The target was a bacterial divalent cation tolerance protein. Its binding site lay where parts of its helices, strands and connecting loops meet, and the binder was a 71-residue minibinder.

Target sequence: MTDTLIVLTNLPDAATADALAARLVEARLVACVNILAPCRSVYRWQGAVERAEEIPLLMKTTAERYPALEAAIREQHPYELPEIVAVPVMRGLPAYLDWVAAETALAPTDGAPPPSAK

Starting binder sequence: GLSRREQVERLKARIERKYGRFDAGVLREGLALIEHLAENKPRMTIDGIRRVAERRIEAAQREAEREREQQ

Backbone model:
Amino acid sequence: MTDTLIVLTNLPDAATADALAARLVEARLVACVNILAPCRSVYRWQGAVERAEEIPLLMKTTAERYPALEAAIREQHPYELPEIVAVPVMRGLPAYLDWVAAETALAPTDGAPPPSAK
Amino acid sequence: GLSRREQVERLKARIERKYGRFDAGVLREGLALIEHLAENKPRMTIDGIRRVAERRIEAAQREAEREREQQ
Repeated sequence: MTDTLIVLTNLPDAATADALAARLVEARLVACVNILAPCRSVYRWQGAVERAEEIPLLMKTTAERYPALEAAIREQHPYELPEIVAVPVMRGLPAYLDWVAAETALAPTDGAPPPSAK
Repeated sequence: GLSRREQVERLKARIERKYGRFDAGVLREGLALIEHLAENKPRMTIDGIRRVAERRIEAAQREAEREREQQ
């Protein structure tokens, strides 16, 4: 078991997916985002079965950063109830997993306040 | 409180006022996007629709301005 998580969310269109992905990487909340091909979603919402095309995001982060990541996604996601789920990474290339941890670690500040998620 | 339809109409009016000096084509497409999202994306909040639409309007205006400057 590693500390690495794969986190999934779905967005209503490509432009929204691009904007969220860039923000999350810039804030060091994730090391990487894969913006996947559109998917067809079928779900129940407010008593009705609905269908939509969505853009999945596949994110790599750590258990330590997940709470901040979840908060940042909730803040920016345009849905009332966004899909945000995490799956633990059981095994991975050690150098890659180390890279994920390094890219999500907060850099020391030289007296400045910590960066905040937008 | 206001119904979802009433909130969408108020949002469109707010967008028309805020971006009234932008390129008319850009504004028209932004308003159409608001209506499309409101009708087809019931999971989106009004604030979510606003944020998506404003981002699109602002990006499209920057692109239109860059194209004119390169003319």

All structures and changes in binding described here were predicted by computation, and none was observed experimentally. Each trial made one or more substitutions in the parent sequence, meaning the best design up to that point. The starting design could not be placed on the target with any confidence.

## Trial 1: K41Q

Following K41Q, the target was predicted to be bound better than by the parent sequence. The substitution replaced a positively charged lysine in a binder loop with a shorter, neutral glutamine. The binder now took up a defined position, with Q41 lying lightly against target P12, A52 and Y79. These target residues are uncharged and largely nonpolar, so a neutral side chain may have been easier to accommodate, although such faint contacts could not fully explain the gain. K41Q was carried forward.

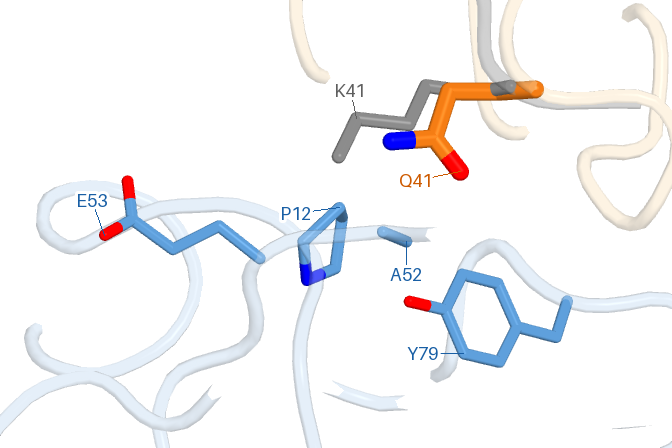
K41Q beside target P12, A52, E53 and Y79, with the old side chain in gray, the new one in orange and target residues in blue. The close-ups each come from a single predicted structure, whose polar contacts are dashed; the text counts only contacts that most of the models share.

## Trial 2: G48M

As long as G48M was included, the binder was expected to fall far short of the parent sequence. G48, in the binder's third helix, had just grazed target P78, and with methionine there the complex could no longer be modelled reliably. Glycine lets a helix approach another surface closely, and a long side chain probably did not fit in the gap. Glycine was retained.

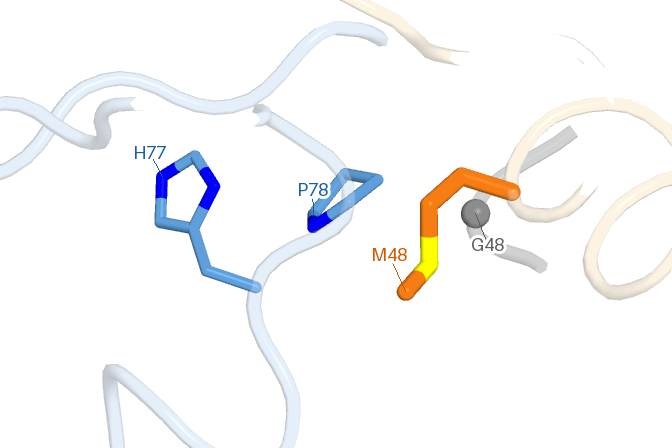
G48M near target H77 and P78.

## Trial 3: R51M+R55I

Introducing R51M+R55I into the binder raised its predicted affinity for the target. Both positions lay in the third helix. R51 had hydrogen-bonded to the backbone of target Q76 and H77, whereas M51 rested against Q76. R55 had lain against target A15 and hydrogen-bonded to T16, but it also brought its positive charge close to target R23. I55 kept the A15 contact without that charge.

Elsewhere, binder V52 settled onto target P78 and binder R56 formed a salt bridge with target D13, while binder P42 lost its packing against target E50. Relief of repulsion and better nonpolar packing plausibly outweighed the lost hydrogen bonds, though neither substitution could be credited alone. Both entered the parent sequence.

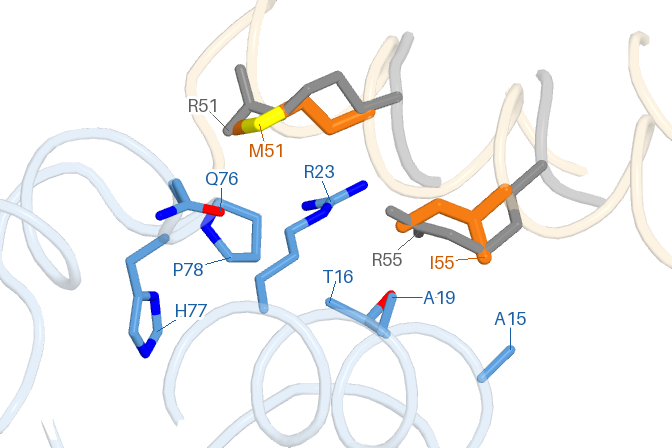
R51M+R55I with target A15, T16, A19, R23, Q76, H77 and P78.

## Trial 4: L33H+I55A

L33H+I55A, when compared with the parent sequence, produced looser binding in the model. L33, in the binder's second helix, had made no consistent contact with the target, and H33 only brushed target D13. Shortening I55 to alanine removed its contact with target A15, and the salt bridge between binder R56 and target D13 also disappeared. Alanine was probably too small to reach the target helix, but the histidine may have contributed as well. Neither substitution was kept.

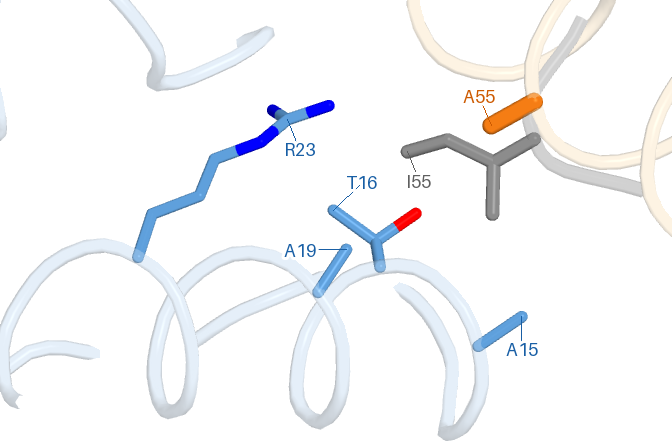
I55A facing target A15, T16, A19 and R23.

## Trial 5: V52I+I55V

With V52I+I55V, the modelled complex seemed much more loosely bound. The pair effectively moved a methylene group from one turn of the third helix to the preceding one. V52 had fitted against target T16 and P78, but I52 retained only P78. V55 lost the contact that isoleucine had made with target A15. Both sites stayed hydrophobic, which suggested that the size and shape of at least one of these side chains mattered. The parent sequence was unchanged.

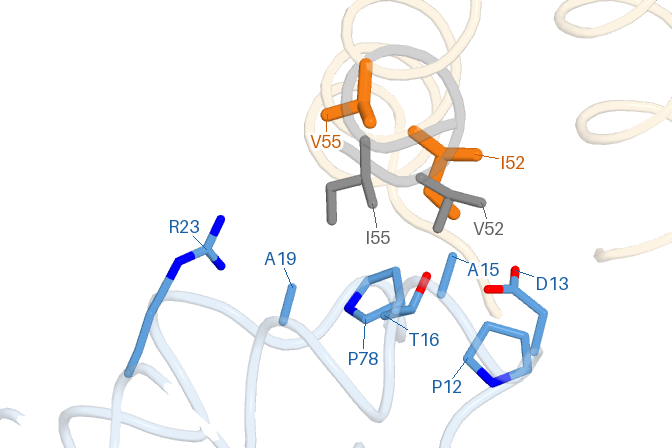
V52I+I55V among target P12, D13, A15, T16, A19 and P78.

## Trial 6: R56N+A59Q

Relative to the parent sequence, R56N+A59Q was predicted to bind better. R56, in the third helix, had formed a salt bridge with target D13 and leaned on A15. The shorter N56 hydrogen-bonded to D13 instead. A turn further along, A59 had made no lasting contact, and Q59 just reached target A15.

An exposed salt bridge is not always worth more than a neutral hydrogen bond, because charges are costly to strip of water and a long side chain loses freedom on binding. That may have applied here, although the effects of the substitutions were not separated. Both were carried forward.

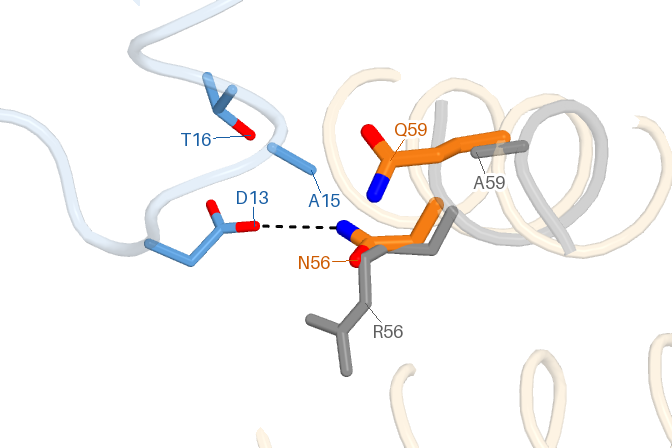
R56N+A59Q beside target D13, A15 and T16.

## Trial 7: R43H+V52A

Following R43H+V52A, the target was predicted to be bound far worse than by the parent sequence. Binder R43, in the loop, had lain against the aromatic rings of target Y43, W45 and Y79 and hydrogen-bonded to both tyrosines. It also formed a salt bridge with target E54, and its backbone paired with that of target E80. Binder V52 had covered target P78.

The variant had no dependable placement on the target. Histidine lacks arginine's reach and is mostly uncharged, and alanine offers less surface than valine, so either change could have undermined the interface. Both were discarded.

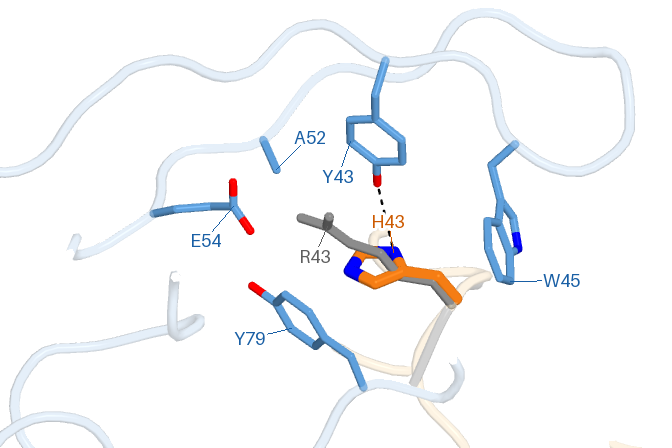
Binder R43H among target Y43, W45, A52, E54 and Y79.

## Trial 8: E35Q+I49L

As long as E35Q+I49L was included, the binder was expected to outbind the parent sequence. Neither position 35, in the second helix, nor position 49, in the third, touched the target consistently before or after. The contacts changed in the binder loop instead: Q41 gained hydrogen bonds to target Y43 and Y79 and packed against Y79, while binder R43 gave up its hydrogen bond to Y79. Removing a charge or reshaping a hydrophobic side chain may have adjusted how the helices presented the loop, but the contacts did not reveal how. Both substitutions joined the parent sequence.

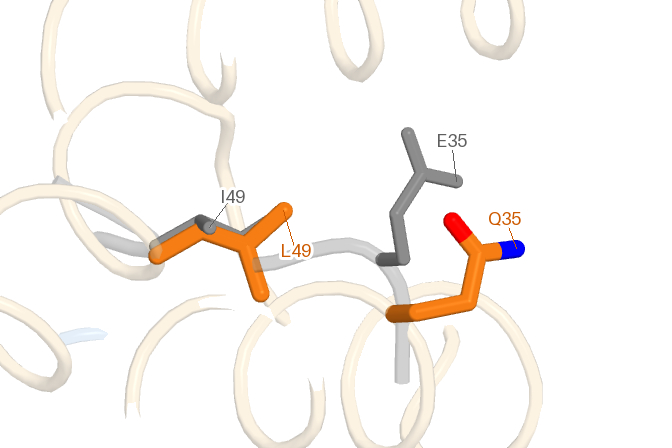
E35Q+I49L, with no target residue near enough to be drawn.

## Trial 9: P42A+V52L

Introducing P42A+V52L into the binder sharply lowered its predicted affinity. P42, in the loop, had rested on target W45 and E50, whereas A42 made only a backbone hydrogen bond to E50. At binder position 52, leucine lay against target P12 and D13 in place of T16 and P78. Binder R43 regained its hydrogen bond to target Y79, but binder Q41 lost its hold on both target tyrosines.

Proline stiffens a loop and stacks well on tryptophan, and leucine branches further from the backbone than valine. Either difference could have shifted the binder out of register. The pair was not kept.

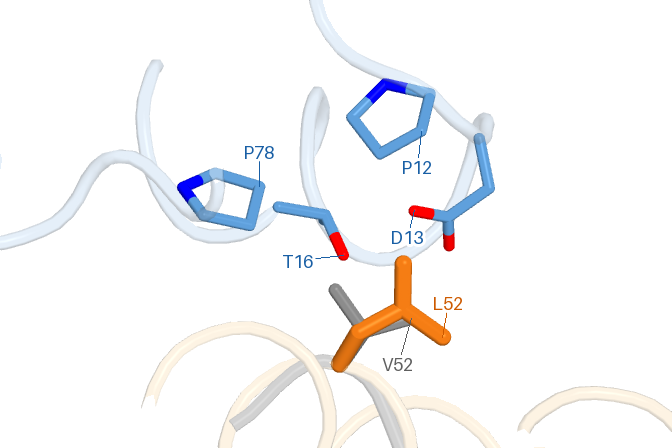
V52L near target P12, D13, T16 and P78.

## Trial 10: M44R

M44R, when compared with the parent sequence, produced much looser predicted binding. M44 had reached from the binder loop into a patch formed by target P12, P78 and Y79. With arginine there, the model found no convincing arrangement of the complex. Proline and tyrosine rings suit a flexible, nonpolar methionine, and burying a charge among them was probably costly. Because it was made alone, this substitution gave direct evidence for the importance of M44, which was retained.

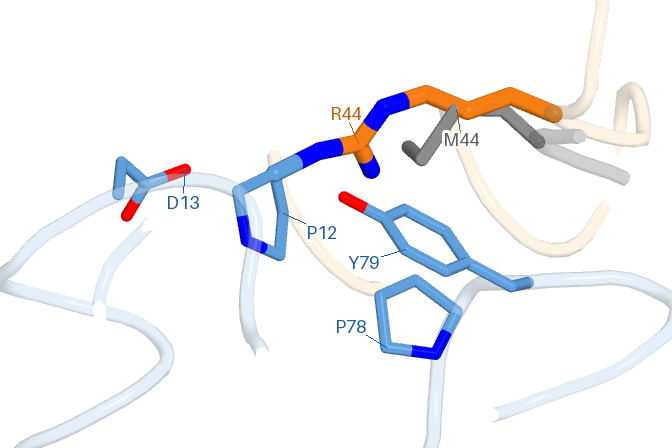
M44R with target P12, D13, P78 and Y79.

## Trial 11: R43Q+M51L

With R43Q+M51L, the modelled complex seemed far more loosely bound. Binder Q43 preserved the packing against target Y43, W45 and Y79, the hydrogen bond to Y43 and the backbone pairing with E80. Being neutral, it could not form the salt bridge with target E54. L51 made only glancing contact with target Q76, where methionine had packed, and binder Q41 lost its contacts with target Y79. The result suggested a role for the charge at binder position 43, though the shorter reach of leucine may have shared the blame. Neither substitution was adopted.

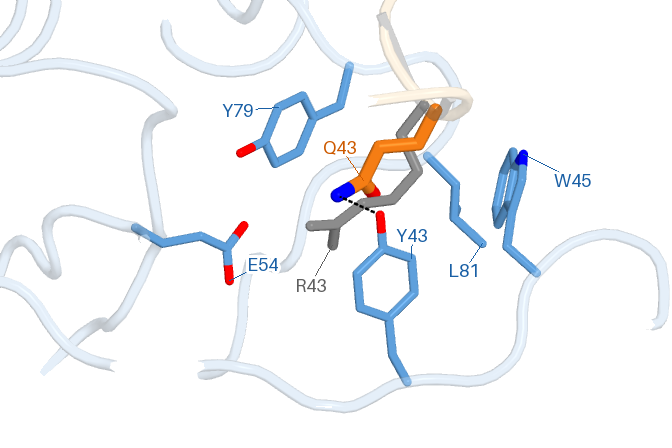
Binder R43Q among target Y43, W45, E54, Y79 and L81.

## Trial 12: V52F

Relative to the parent sequence, V52F was predicted to bind far worse. Binder V52 had sat against target T16 and P78, and with phenylalanine in its place the binder's position became uncertain. The aromatic ring was probably too bulky for the space. Together with the isoleucine, alanine and leucine variants, each of which had carried another substitution, this pointed to a site closely matched to valine. V52 was retained.

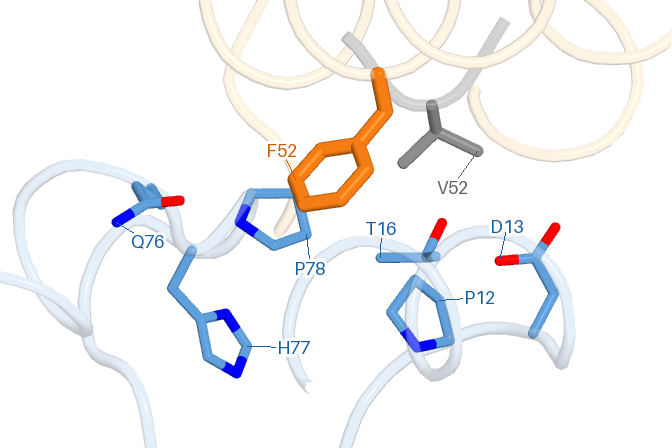
V52F near target P12, D13, T16, Q76, H77 and P78.

## Trial 13: Q41Y+N56R

Following Q41Y+N56R, the target was predicted to be bound worse than by the parent sequence. Binder Q41 had hydrogen-bonded to target Y43 and Y79. Y41 instead lay against target P12 and A52 and hydrogen-bonded to the backbone of target E53. Restoring binder R56 brought back the salt bridge with target D13 and the contact with A15. These interactions apparently did not make up for those of the smaller amides, although the loss could not be assigned to either position. The parent sequence stood.

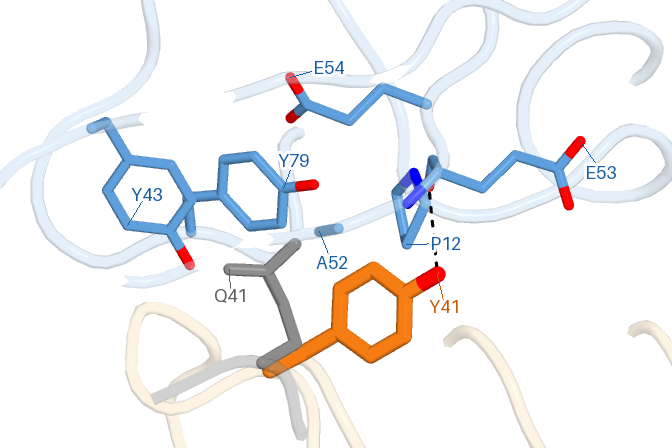
Q41Y beside target P12, Y43, A52, E53, E54 and Y79.

## Trial 14: R43H+I55V

As long as R43H+I55V was included, the binder was expected to underperform the parent sequence by a wide margin. Binder H43 kept the aromatic packing, the hydrogen bond to target Y43 and the backbone pairing with target E80, but like glutamine it lost the salt bridge to target E54. I55 had spanned target A15, T16 and A19, and V55 no longer reached T16. Binder Q41 also lost its contacts with both target tyrosines. The pattern again suggested that packing alone was insufficient at binder position 43, though the smaller V55 was another possible cause. Both substitutions were dropped.

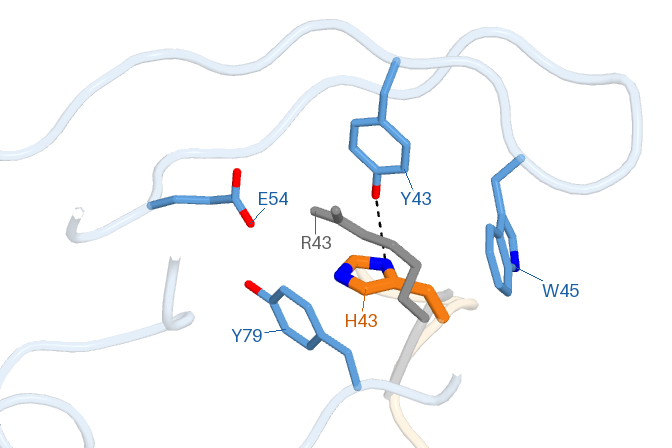
Binder R43H with target Y43, W45, E54 and Y79.

## Trial 15: L37I

Introducing L37I into the binder lowered its predicted affinity. L37, in the second helix, had lightly touched target P12, and I37 made no persistent contact. So small a difference hardly explained the result. Isoleucine branches next to the backbone and is less favorable in helices than leucine, so it may also have disturbed the binder's own structure. Leucine was kept.

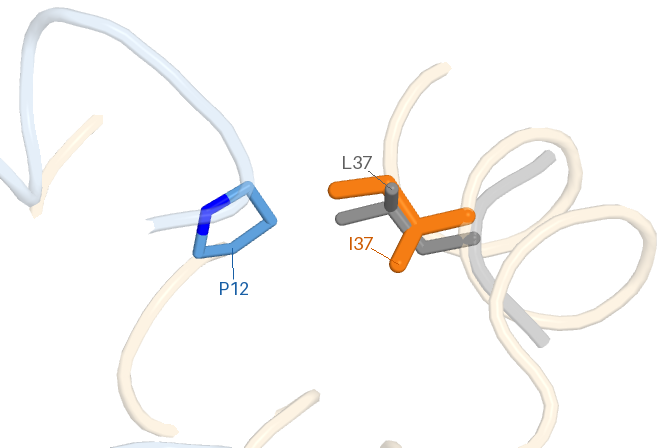
L37I near target P12.

## Trial 16: Q41F+V52T

Q41F+V52T, when compared with the parent sequence, produced looser computed binding. Binder F41 lay against target P12, A52 and Y79, but its ring could not make glutamine's hydrogen bonds to target Y43 and Y79. Binder T52 only skimmed target P12, D13, T16 and P78, where valine had packed against the last two. Threonine resembles valine in shape but replaces a methyl with a hydroxyl. The pair thus removed polar groups that had partners and added one to a largely nonpolar contact, and either change could have been responsible. Neither was carried forward.

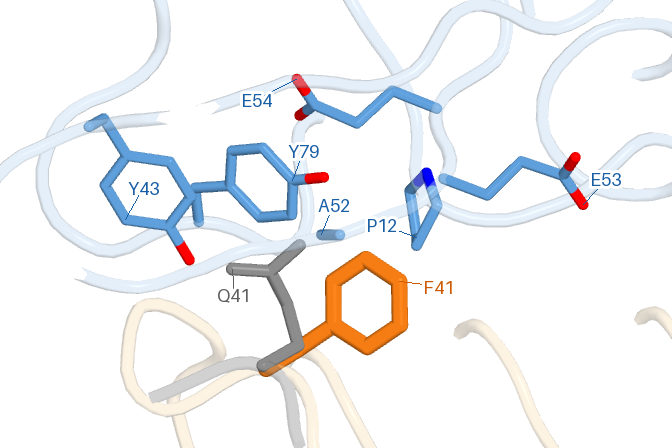
Q41F beside target P12, Y43, A52, E53, E54 and Y79.

## What the predictions favored

The best design was the one from trial 8, carrying E35Q+K41Q+I49L+R51M+R55I+R56N+A59Q. It was predicted to bind far better than the starting design, and its interface was modelled with confidence.

Final binder sequence: GLSRREQVERLKARIERKYGRFDAGVLREGLALIQHLAENQPRMTIDGLRMVAEINIEQAQREAEREREQQ

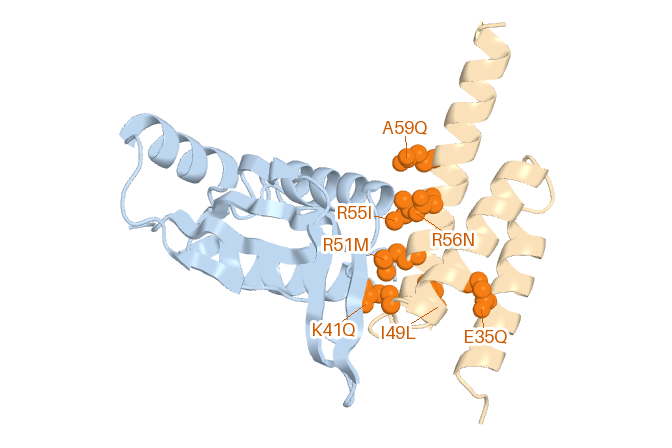
The final complex, with the target in pale blue, the binder in pale orange and side chains that differ from the start as orange spheres.

The binder's loop carried one part of the interface. There the predictions favored a neutral amide at position 41, hydrogen-bonded to target Y43 and Y79, and a proline at 42 against target W45 and E50. At binder position 43 they favored arginine, which could both lie among the target's aromatic rings and pair with target E54. Position 44 called for a nonpolar side chain, here methionine, against target P12, P78 and Y79. The backbones of binder R43 and T45 secured the loop to those of target E80 and P78, respectively.

The third helix carried the other part. The predictions favored glycine at binder position 48, methionine at 51 against target Q76, valine at 52 against target T16 and P78, isoleucine at 55 across target A15, T16 and A19, and asparagine at 56 hydrogen-bonded to target D13.

The clearest things to avoid, each tested alone, were bulk at binder positions 48 and 52, a positive charge at 44 and, less severely, isoleucine at 37. Evidence from paired substitutions also argued against aromatic rings at 41, loss of P42 or of the charge at 43, and either a smaller side chain at 55 or a positive one near target R23. Overall, the predictions favored closely sized nonpolar side chains and well-placed amides around an arginine anchor in the loop.